# Tuning a minibinder against PTS sugar transporter subunit IIB

Target, PTS sugar transporter subunit IIB from Lachnospiraceae: MLKVMFVCVAGMSTSLLVEKVNEVAKGKGMEIDVFSRAETEARSDLNQADVILLGPQVRYLESSFREGISGMDIKLGVVDMVSYGRMDGAAVLKQIEELIK

Starting binder, 93 residues: SKIKRETLENMIEFIEDLAELAKDEEHEIAKFMMREFLQSLKLKKKKKNFKGFPLSEDELNKLIKLHEKLVDAKDEDQEEVLEEIKEFLEDLQ

Predicted starting complex, target first:
């Protein structure tokens, strides 16, 4: 089961996108579990993720998260702004697939 | 520091991406993303955890006010306000 942590400010703004990504993955028979965390919890829970995706509204966190996962087998990416704004679960799932290749 | 510099560069890139959305008449997505970013800035201020953060509290307050202006802007004014925000951030480099 691939664990994907979605990082947002309060945990609420990404919940719809998380639902859509998980639904698309389930429909394709993929073993992916996307869950969300706000910044502080995400930093405490780094080891619970195989992939970390930053919401575009917190992309400024990227450098510090990349430092925080240094030496760990964790992929880090930023969700595409248009994909996030449209709640496009399929596009985000494609980003996840590209990160793990 | 490297993290502070890269963080500021990432903020500027975010503003540039919003300006491209406004040019492409994706005004609703641009406004949605700016509201989301404004919430992240307000939370940063509330938590007062500025470790590794490139802005002082006074600079963050100015940035928040500029973003409030952007959220309230008419679609035709979005690019001008975004340029004002970009210039503010670039002056901090």
């Amino acid at each position: 089961m691939l664990k994907v942590m979605f990082v947002c400010v309060a945990g609420m703004s990404t919940s719809l996108l998380v639902e859509k990504v998980n639904e698309v993955a389930k429909g394709k028979g993929m073993e992916i579990d996307v869950f969300s965390r706000a910044e502080t919890e995400a930093r405490s829970d780094l080891n619970q993720a195989d992939v970390i995706l930053l919401g575009p509204q917190v992309r400024y966190l990227e450098s510090s998260f990349r430092e925080g996962i240094s030496g760990m087998d964790i992929k880090l990416g930023v969700v595409d702004m248009v994909s996030y704004g449209r709640m496009d679960g399929a596009a985000v799932l494609k980003q996840i697939e590209e990160l793990i290749k | 520091s490297k993290i502070k510099r890269e963080t500021l560069e990432n903020m500027i890139e975010f503003i540039e991406d919003l300006a491209e959305l406004a040019k492409d008449e994706e005004h609703e997505i641009a406004k949605f993303m700016m509201r989301e970013f404004l919430q992240s800035l307000k939370l940063k201020k509330k938590k007062k955890n500025f470790k590794g953060f490139p802005l002082s509290e006074d600079e963050l307050n100015k940035l928040i006010k500029l973003h409030e202006k952007l959220v309230d802007a008419k679609d035709e004014d979005q690019e001008e306000v975004l340029e004002e925000i970009k210039e503010f951030l670039e002056d901090l480099q």

The target site centres on loop residues Pro56 and Gln57, a helix bearing Arg59, Tyr60 and Ser63, and a helical patch from Met81 to Arg86. The binder covers it mainly with helices 1 and 2.

All structures and binding changes here come from a predictive model's assessment of each variant, not from measurement. Each mutant is built on, and compared with, the baseline, meaning the best design so far. Mutated residues belong to the binder, and the partners they contact belong to the target.

## 1. E13R, F14Y, E36P, S40N

Glu13 forms a salt bridge with target Arg59, Phe14 covers Pro56, Gln57, Arg59 and Met81, and both Glu36 and Ser40 hydrogen-bond to Gln57. What does replacing them do?

Prediction: Computed binding holds about level, and the baseline stays. Arg13 meets the like-charged Arg59, Tyr14 keeps most of the ring's contacts, and Pro36 trades hydrogen bonds for contact with Met12. A hydrogen bond from Asn40 to Tyr60 may offset the losses.

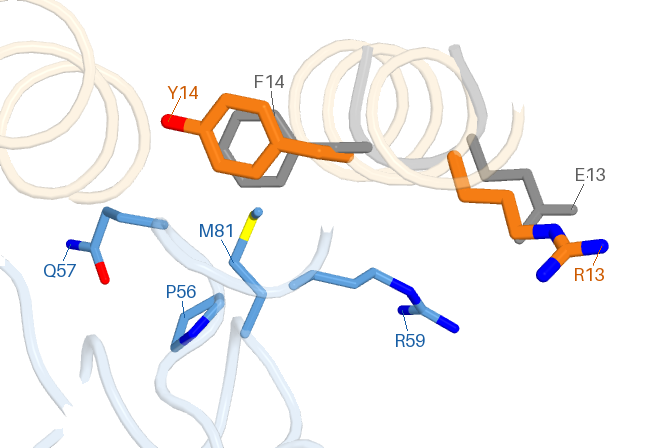
F14Y and E13R by target Pro56, Gln57, Arg59 and Met81, with old side chains gray, new ones orange and target residues blue. Only one of the repeated predictions is pictured each time, with dashes for its possible hydrogen bonds; only those that persist from model to model count as bonds in the text.

## 2. I3E, N10G, I29M, N49P

Ile3 rests on target Ser64 and Glu67, Asn10 lies against Tyr60, Ile29 grazes the Gly85 region, and Asn49 has no lasting partner. How does this mutant fare?

Prediction: The mutations are predicted to be tolerated, but are not kept. Positions 3 and 10 lose their packing while Met29 settles on Gly85, so the lost contacts may be minor or compensated.

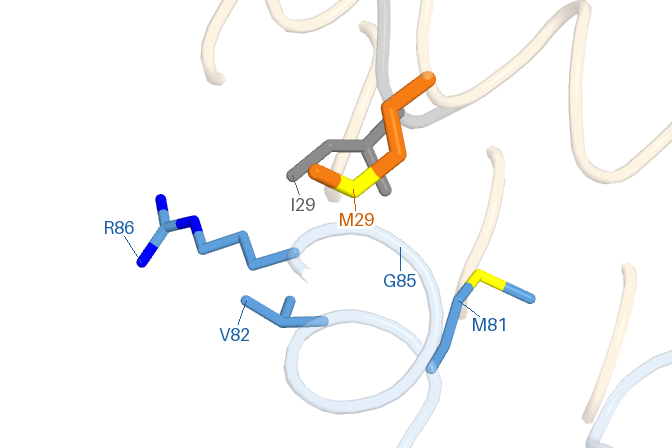
I29M beside target Met81, Val82, Gly85 and Arg86.

## 3. T7I, E13N, E36L, L43V

Thr7 touches target Tyr60, Glu13 pairs with Arg59, Glu36 hydrogen-bonds to Ser13, Gln57 and Tyr84, and Leu43 brushes Val9. Which way does binding move?

Prediction: The modelled interaction gets weaker. Ile7 and Val43 behave like their predecessors, but Asn13 loses the salt bridge and Leu36 packs without hydrogen bonds. Mutant 1 tolerates losing both acids, so the difference may be that no new polar contact compensates here.

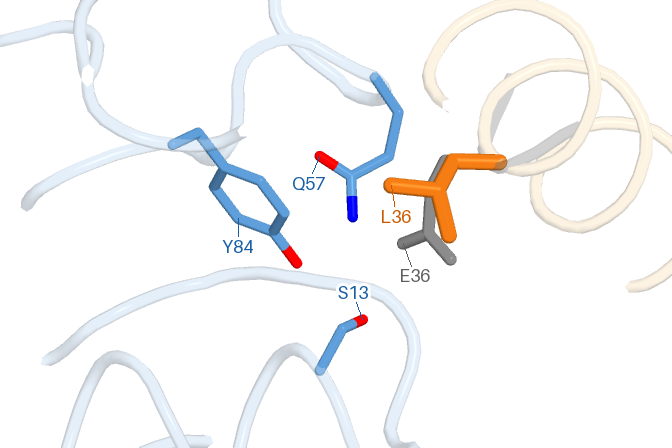
E36L with target Ser13, Gln57 and Tyr84.

## 4. F14V, E26Q, M33L, F37W

Phe14 and Met33 share target Pro56, Gln57 and Met81, loop residue Glu26 pairs with Arg86, and Phe37 leans on Tyr60. What follows from changing them together?

Prediction: Computed binding goes down sharply. Gln26 keeps a hydrogen bond to Arg86 and Trp37 shifts to Gln57, but neither Val14 nor Leu33 reaches Pro56. Uncovering that nonpolar ring is a plausible cost.

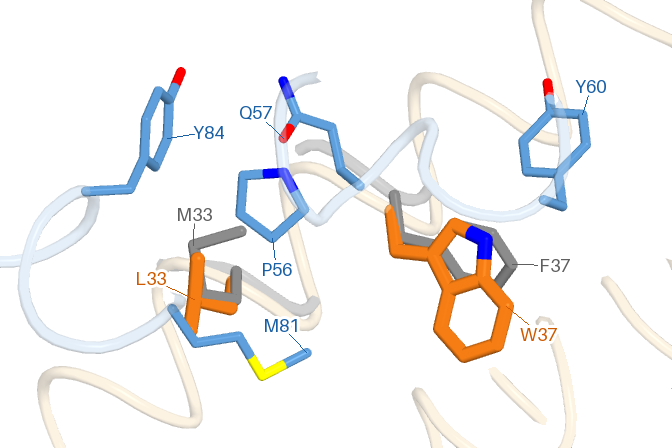
M33L and F37W among target Pro56, Gln57, Tyr60, Met81 and Tyr84.

## 5. E6R, L21A, L43E, F53V

Glu6 hydrogen-bonds to target Ser63, Leu21 sits on Met81, Leu43 skims Val9, and Phe53 meets Tyr60. Where does this mutant land?

Prediction: It comes out behind in the prediction. Glu43 and Val53 contact Val9 and Tyr60 respectively, but Arg6 and Ala21 scarcely reach their partners. Binder Phe14 also loses Pro56, Gln57 and Met81, suggesting that helix 1 sits less snugly.

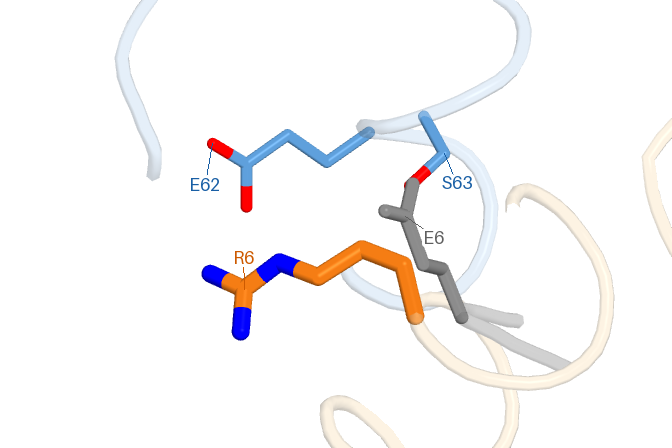
E6R near target Glu62 and Ser63.

## 6. I3L, F14A, F50P, K51P

Ile3 contacts target Ser64 and Glu67, Phe14 spans Pro56, Gln57, Arg59 and Met81, and loop residues Phe50 and Lys51 lack regular partners. What is the effect?

Prediction: The modelled interaction gets stronger, and this mutant becomes the baseline. Leu3 lies on Ser63 and Ser64, Ala14 keeps only Arg59, and Pro51 reaches target Arg43. Binder Phe37 moves from Tyr60 onto Pro56 and Met81, while binder Asn10 gains a hydrogen bond to Ser63. The small alanine may make room for this repacking, though no mutation is tested alone.

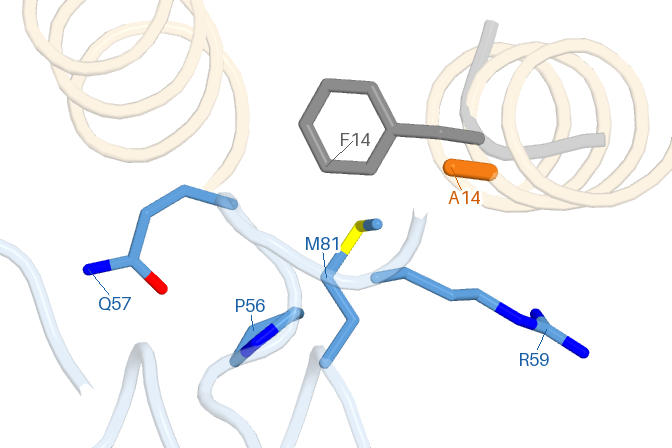
F14A facing target Pro56, Gln57, Arg59 and Met81.

## 7. S40A, L43K, N61S, K65A

Ser40 now hydrogen-bonds to target Tyr60 and the Gln57 backbone, and Leu43 rests on Val9. Asn61 and Lys65, in helix 3, have no stable partners. How does the mutant compare?

Prediction: The set is predicted to be advantageous and joins the baseline. Ala40 sits against Gln57 without the hydrogen bonds, Lys43 lets go of Val9, and helix 3 gains nothing. The contacts do not explain the improvement.

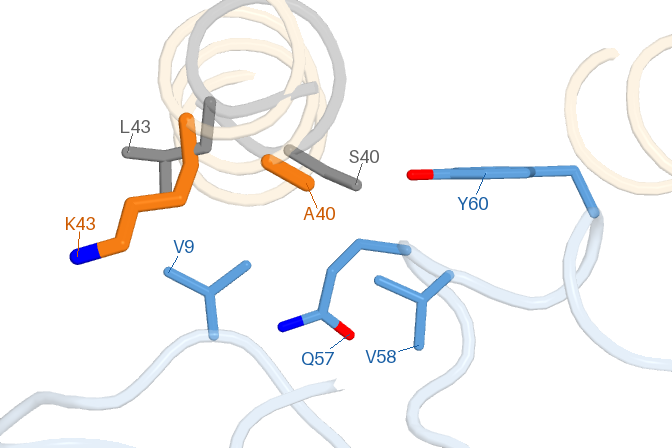
S40A and L43K with target Val9, Gln57, Val58 and Tyr60.

## 8. N10G, M33L, K44V, K47G

Asn10 engages target Arg59 and Ser63, and Met33 lies across Pro56, Met81 and Tyr84. Lys44 forms a salt bridge with Glu39, which Lys47 only grazes. What happens on replacing them?

Prediction: Predicted affinity is much lower. Gly10 gives up the Ser63 hydrogen bond, Val44 the salt bridge, and Leu33 the Pro56 contact. Branched leucine probably cannot match methionine's flexible reach.

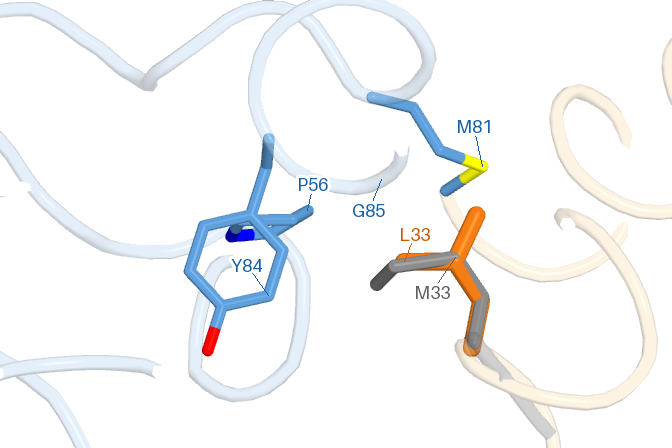
M33L against target Pro56, Met81, Tyr84 and Gly85.

## 9. N10G, M11F, K44V, K47G

Asn10, Lys44 and Lys47 change as before, now alongside Met11, which touches target Tyr60. What does this combination do?

Prediction: Computed binding goes down. Phe11 retains Tyr60, but the bonds from positions 10 and 44 disappear again, as does the hydrogen bond from binder Glu36 to Gln57. The drop is smaller than in mutant 8, hinting that Met33 matters, although Phe11 could also contribute.

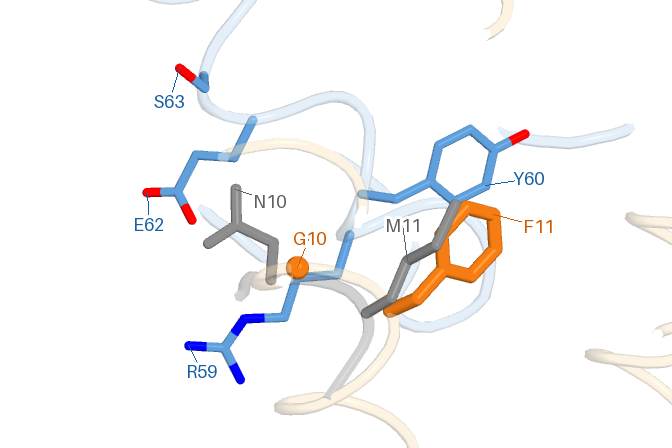
N10G and M11F beside target Arg59, Tyr60, Glu62 and Ser63.

## 10. E13D, L18T, I29F, F32Y

Glu13 pairs with target Arg59, Leu18 touches Met81, Ile29 meets Gly85 and Arg86, and Phe32 nestles among Ser13, Tyr84, Gly85 and Met87. How does the interface respond?

Prediction: The modelled interaction gets far weaker. Phe29 adds Val82, but Asp13 and Thr18 hardly reach their partners, and Tyr32 exchanges its packing for a hydrogen bond to target Ser13. Lost nonpolar contact likely outweighs the additions.

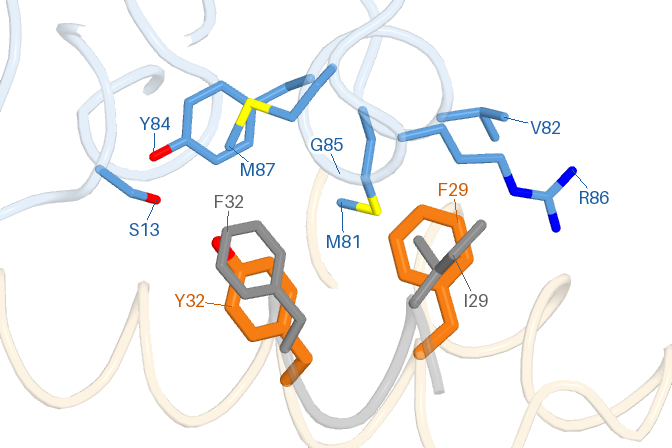
F32Y and I29F with target Ser13, Val82, Tyr84, Gly85, Arg86 and Met87.

## 11. N10G, A14F, K44A, K47G

Asn10 bonds to target Ser63, Ala14 touches Arg59, Lys44 engages Glu39 and Tyr60, and Lys47 skims Glu39 and Thr40. What is the result?

Prediction: This mutant comes out far behind in the prediction. Phe14 reclaims Pro56, binder Phe37 returns to Tyr60, and the bonds from positions 10 and 44 vanish. Comparison with mutant 9 suggests that undoing the repacking adds to the cost, though positions 11 and 44 also differ.

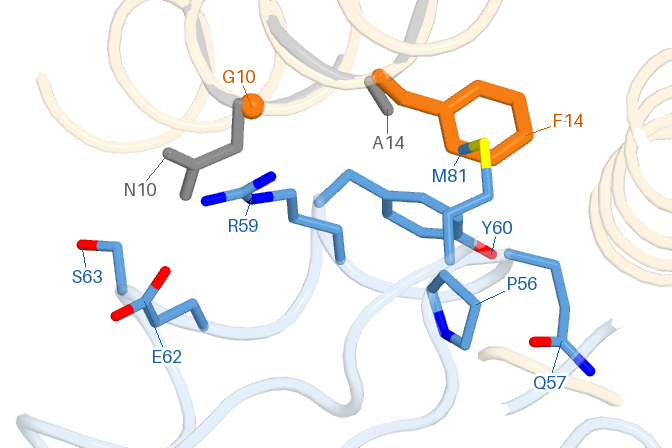
A14F and N10G near target Pro56, Gln57, Arg59, Tyr60, Ser63 and Met81.

## 12. N10H, L18M, I29W, M33W

Asn10 contacts target Arg59 and Ser63, Leu18 and Met33 share Met81, and Ile29 rests on Gly85 and Arg86. How do the replacements perform?

Prediction: Computed binding falls steeply. The binder cannot be placed reliably, so its new contacts are unknown. Two bulky tryptophans may overcrowd the face of helix 2, but that is conjecture.

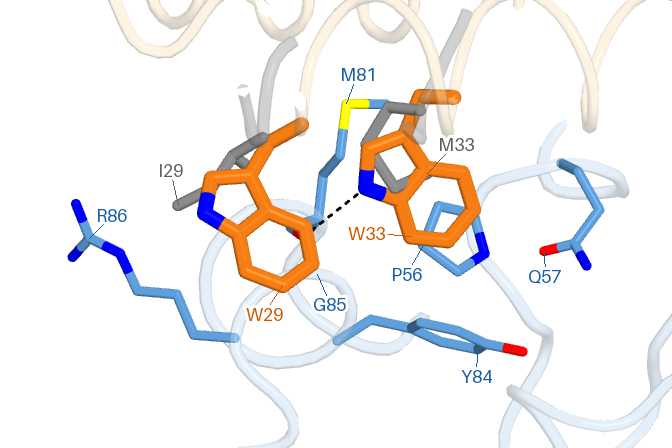
M33W and I29W with target Pro56, Gln57, Met81, Tyr84, Gly85 and Arg86.

## 13. D17N, F32L, E36D, K44H

Asp17 and Lys44 form salt bridges with target Arg59 and Glu39 respectively. Phe32 lies against Tyr84 and its neighbours, while Glu36 hydrogen-bonds to Gln57 and Tyr84. What do these swaps bring?

Prediction: They are predicted to be severely damaging. His44 hydrogen-bonds to Glu39 and Tyr60, but both salt bridges go, Leu32 retains only Gly85, and Asp36 loses its hydrogen bonds. Reduced reach and lost charge pairing probably add up.

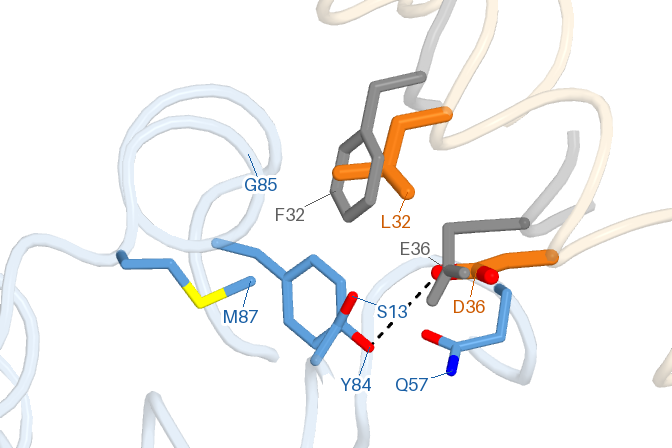
E36D and F32L by target Ser13, Gln57, Tyr84, Gly85 and Met87.

## 14. N10K, F32N, E36L, K44E

Asn10 bonds to target Ser63, Phe32 and Glu36 both engage Tyr84, and Lys44 pairs with Glu39. Where does binding go?

Prediction: Predicted affinity is far lower. Lys10 and Asn32 find no lasting partner, Leu36 merely rests on Gln57, and Glu44 now carries the same charge as Glu39. The loss seems spread over both helices.

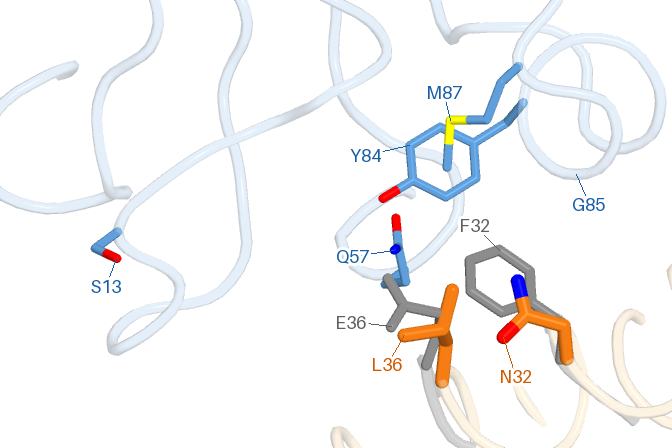
F32N and E36L among target Ser13, Gln57, Tyr84, Gly85 and Met87.

## 15. N10G, A14F, M33L, H67Q

Asn10 and Ala14 touch target Arg59, Met33 spans Pro56, Met81 and Tyr84, and His67 in helix 3 has no regular partner. How does this set do?

Prediction: The modelled interaction gets much weaker. Phe14 takes over Pro56 as binder Leu33 and Phe37 lose it, and binder Gly10 and Leu3 release Ser63. Lys44 is unchanged, so disturbing the central packing and helix 1 appears sufficient for a large loss.

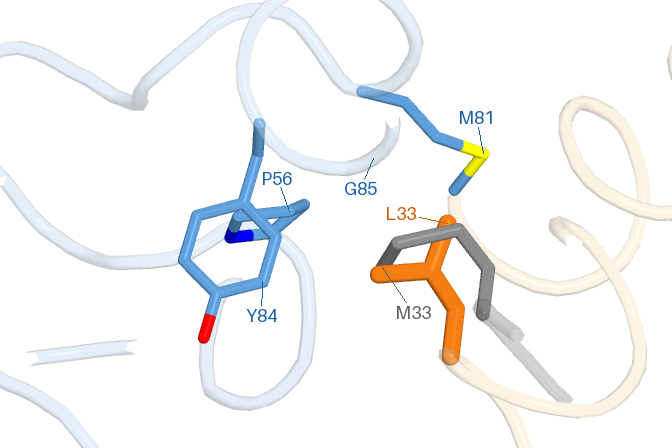
M33L beside target Pro56, Met81, Tyr84 and Gly85.

## 16. T7S, M11H, E36D, F37Y

Thr7 and Met11 lean on target Tyr60, Glu36 bonds to Gln57 and Tyr84, and Phe37 covers Pro56, Gln57 and Met81. What comes of these mutations?

Prediction: Computed binding goes down markedly. Ser7 and Tyr37 gain hydrogen bonds to the backbones of Tyr60 and Pro56 respectively, but Tyr37 leaves Met81, and Asp36 abandons its partners for Met12. As in mutant 13, aspartate may be too short.

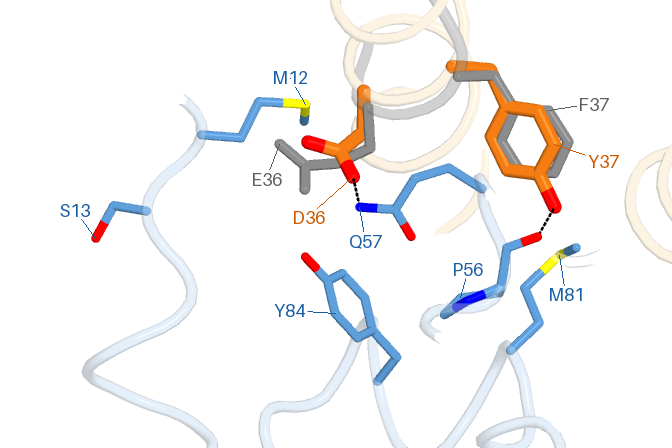
F37Y and E36D with target Met12, Ser13, Pro56, Gln57, Met81 and Tyr84.

## What the predictions favor

The best design is mutant 7, which carries I3L, F14A, S40A, L43K, F50P, K51P, N61S and K65A. Its interface is confidently modelled, and its predicted affinity is higher than the starting binder's.

Final sequence: SKLKRETLENMIEAIEDLAELAKDEEHEIAKFMMREFLQALKKKKKKKNPPGFPLSEDELSKLIALHEKLVDAKDEDQEEVLEEIKEFLEDLQ

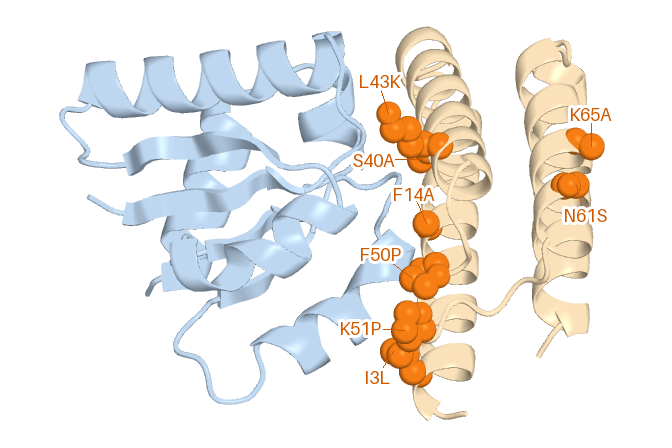
The final complex, with the target pale blue, the binder pale orange and side chains that differ from the start as orange spheres.

Because mutations come in groups, each preference is an inference. At the centre, the predictions favor nonpolar cover for target Pro56, Met81 and Tyr84, supplied by flexible Met33 and aromatic Phe32 and Phe37, with Leu18 and Leu21 alongside. Small alanines at binder positions 14 and 40 suit this arrangement.

Around that core, they favor complementary polar groups: binder Asp17 and Glu13 facing Arg59, Glu26 facing Arg86, Lys44 facing Glu39, Asn10 bonding to Ser63, and Glu36 reaching Gln57 and Tyr84. Positions 10, 13 and 36 each tolerate a replacement in the starting design, so their value seems to depend on context.

The predictions argue against leucine at binder position 33, smaller or more polar residues at 32, aspartate or leucine at 36, and paired tryptophans at 29 and 33. They also disfavor removing the positive charge at 44, or restoring a large ring at 14 once binder Phe37 covers target Pro56.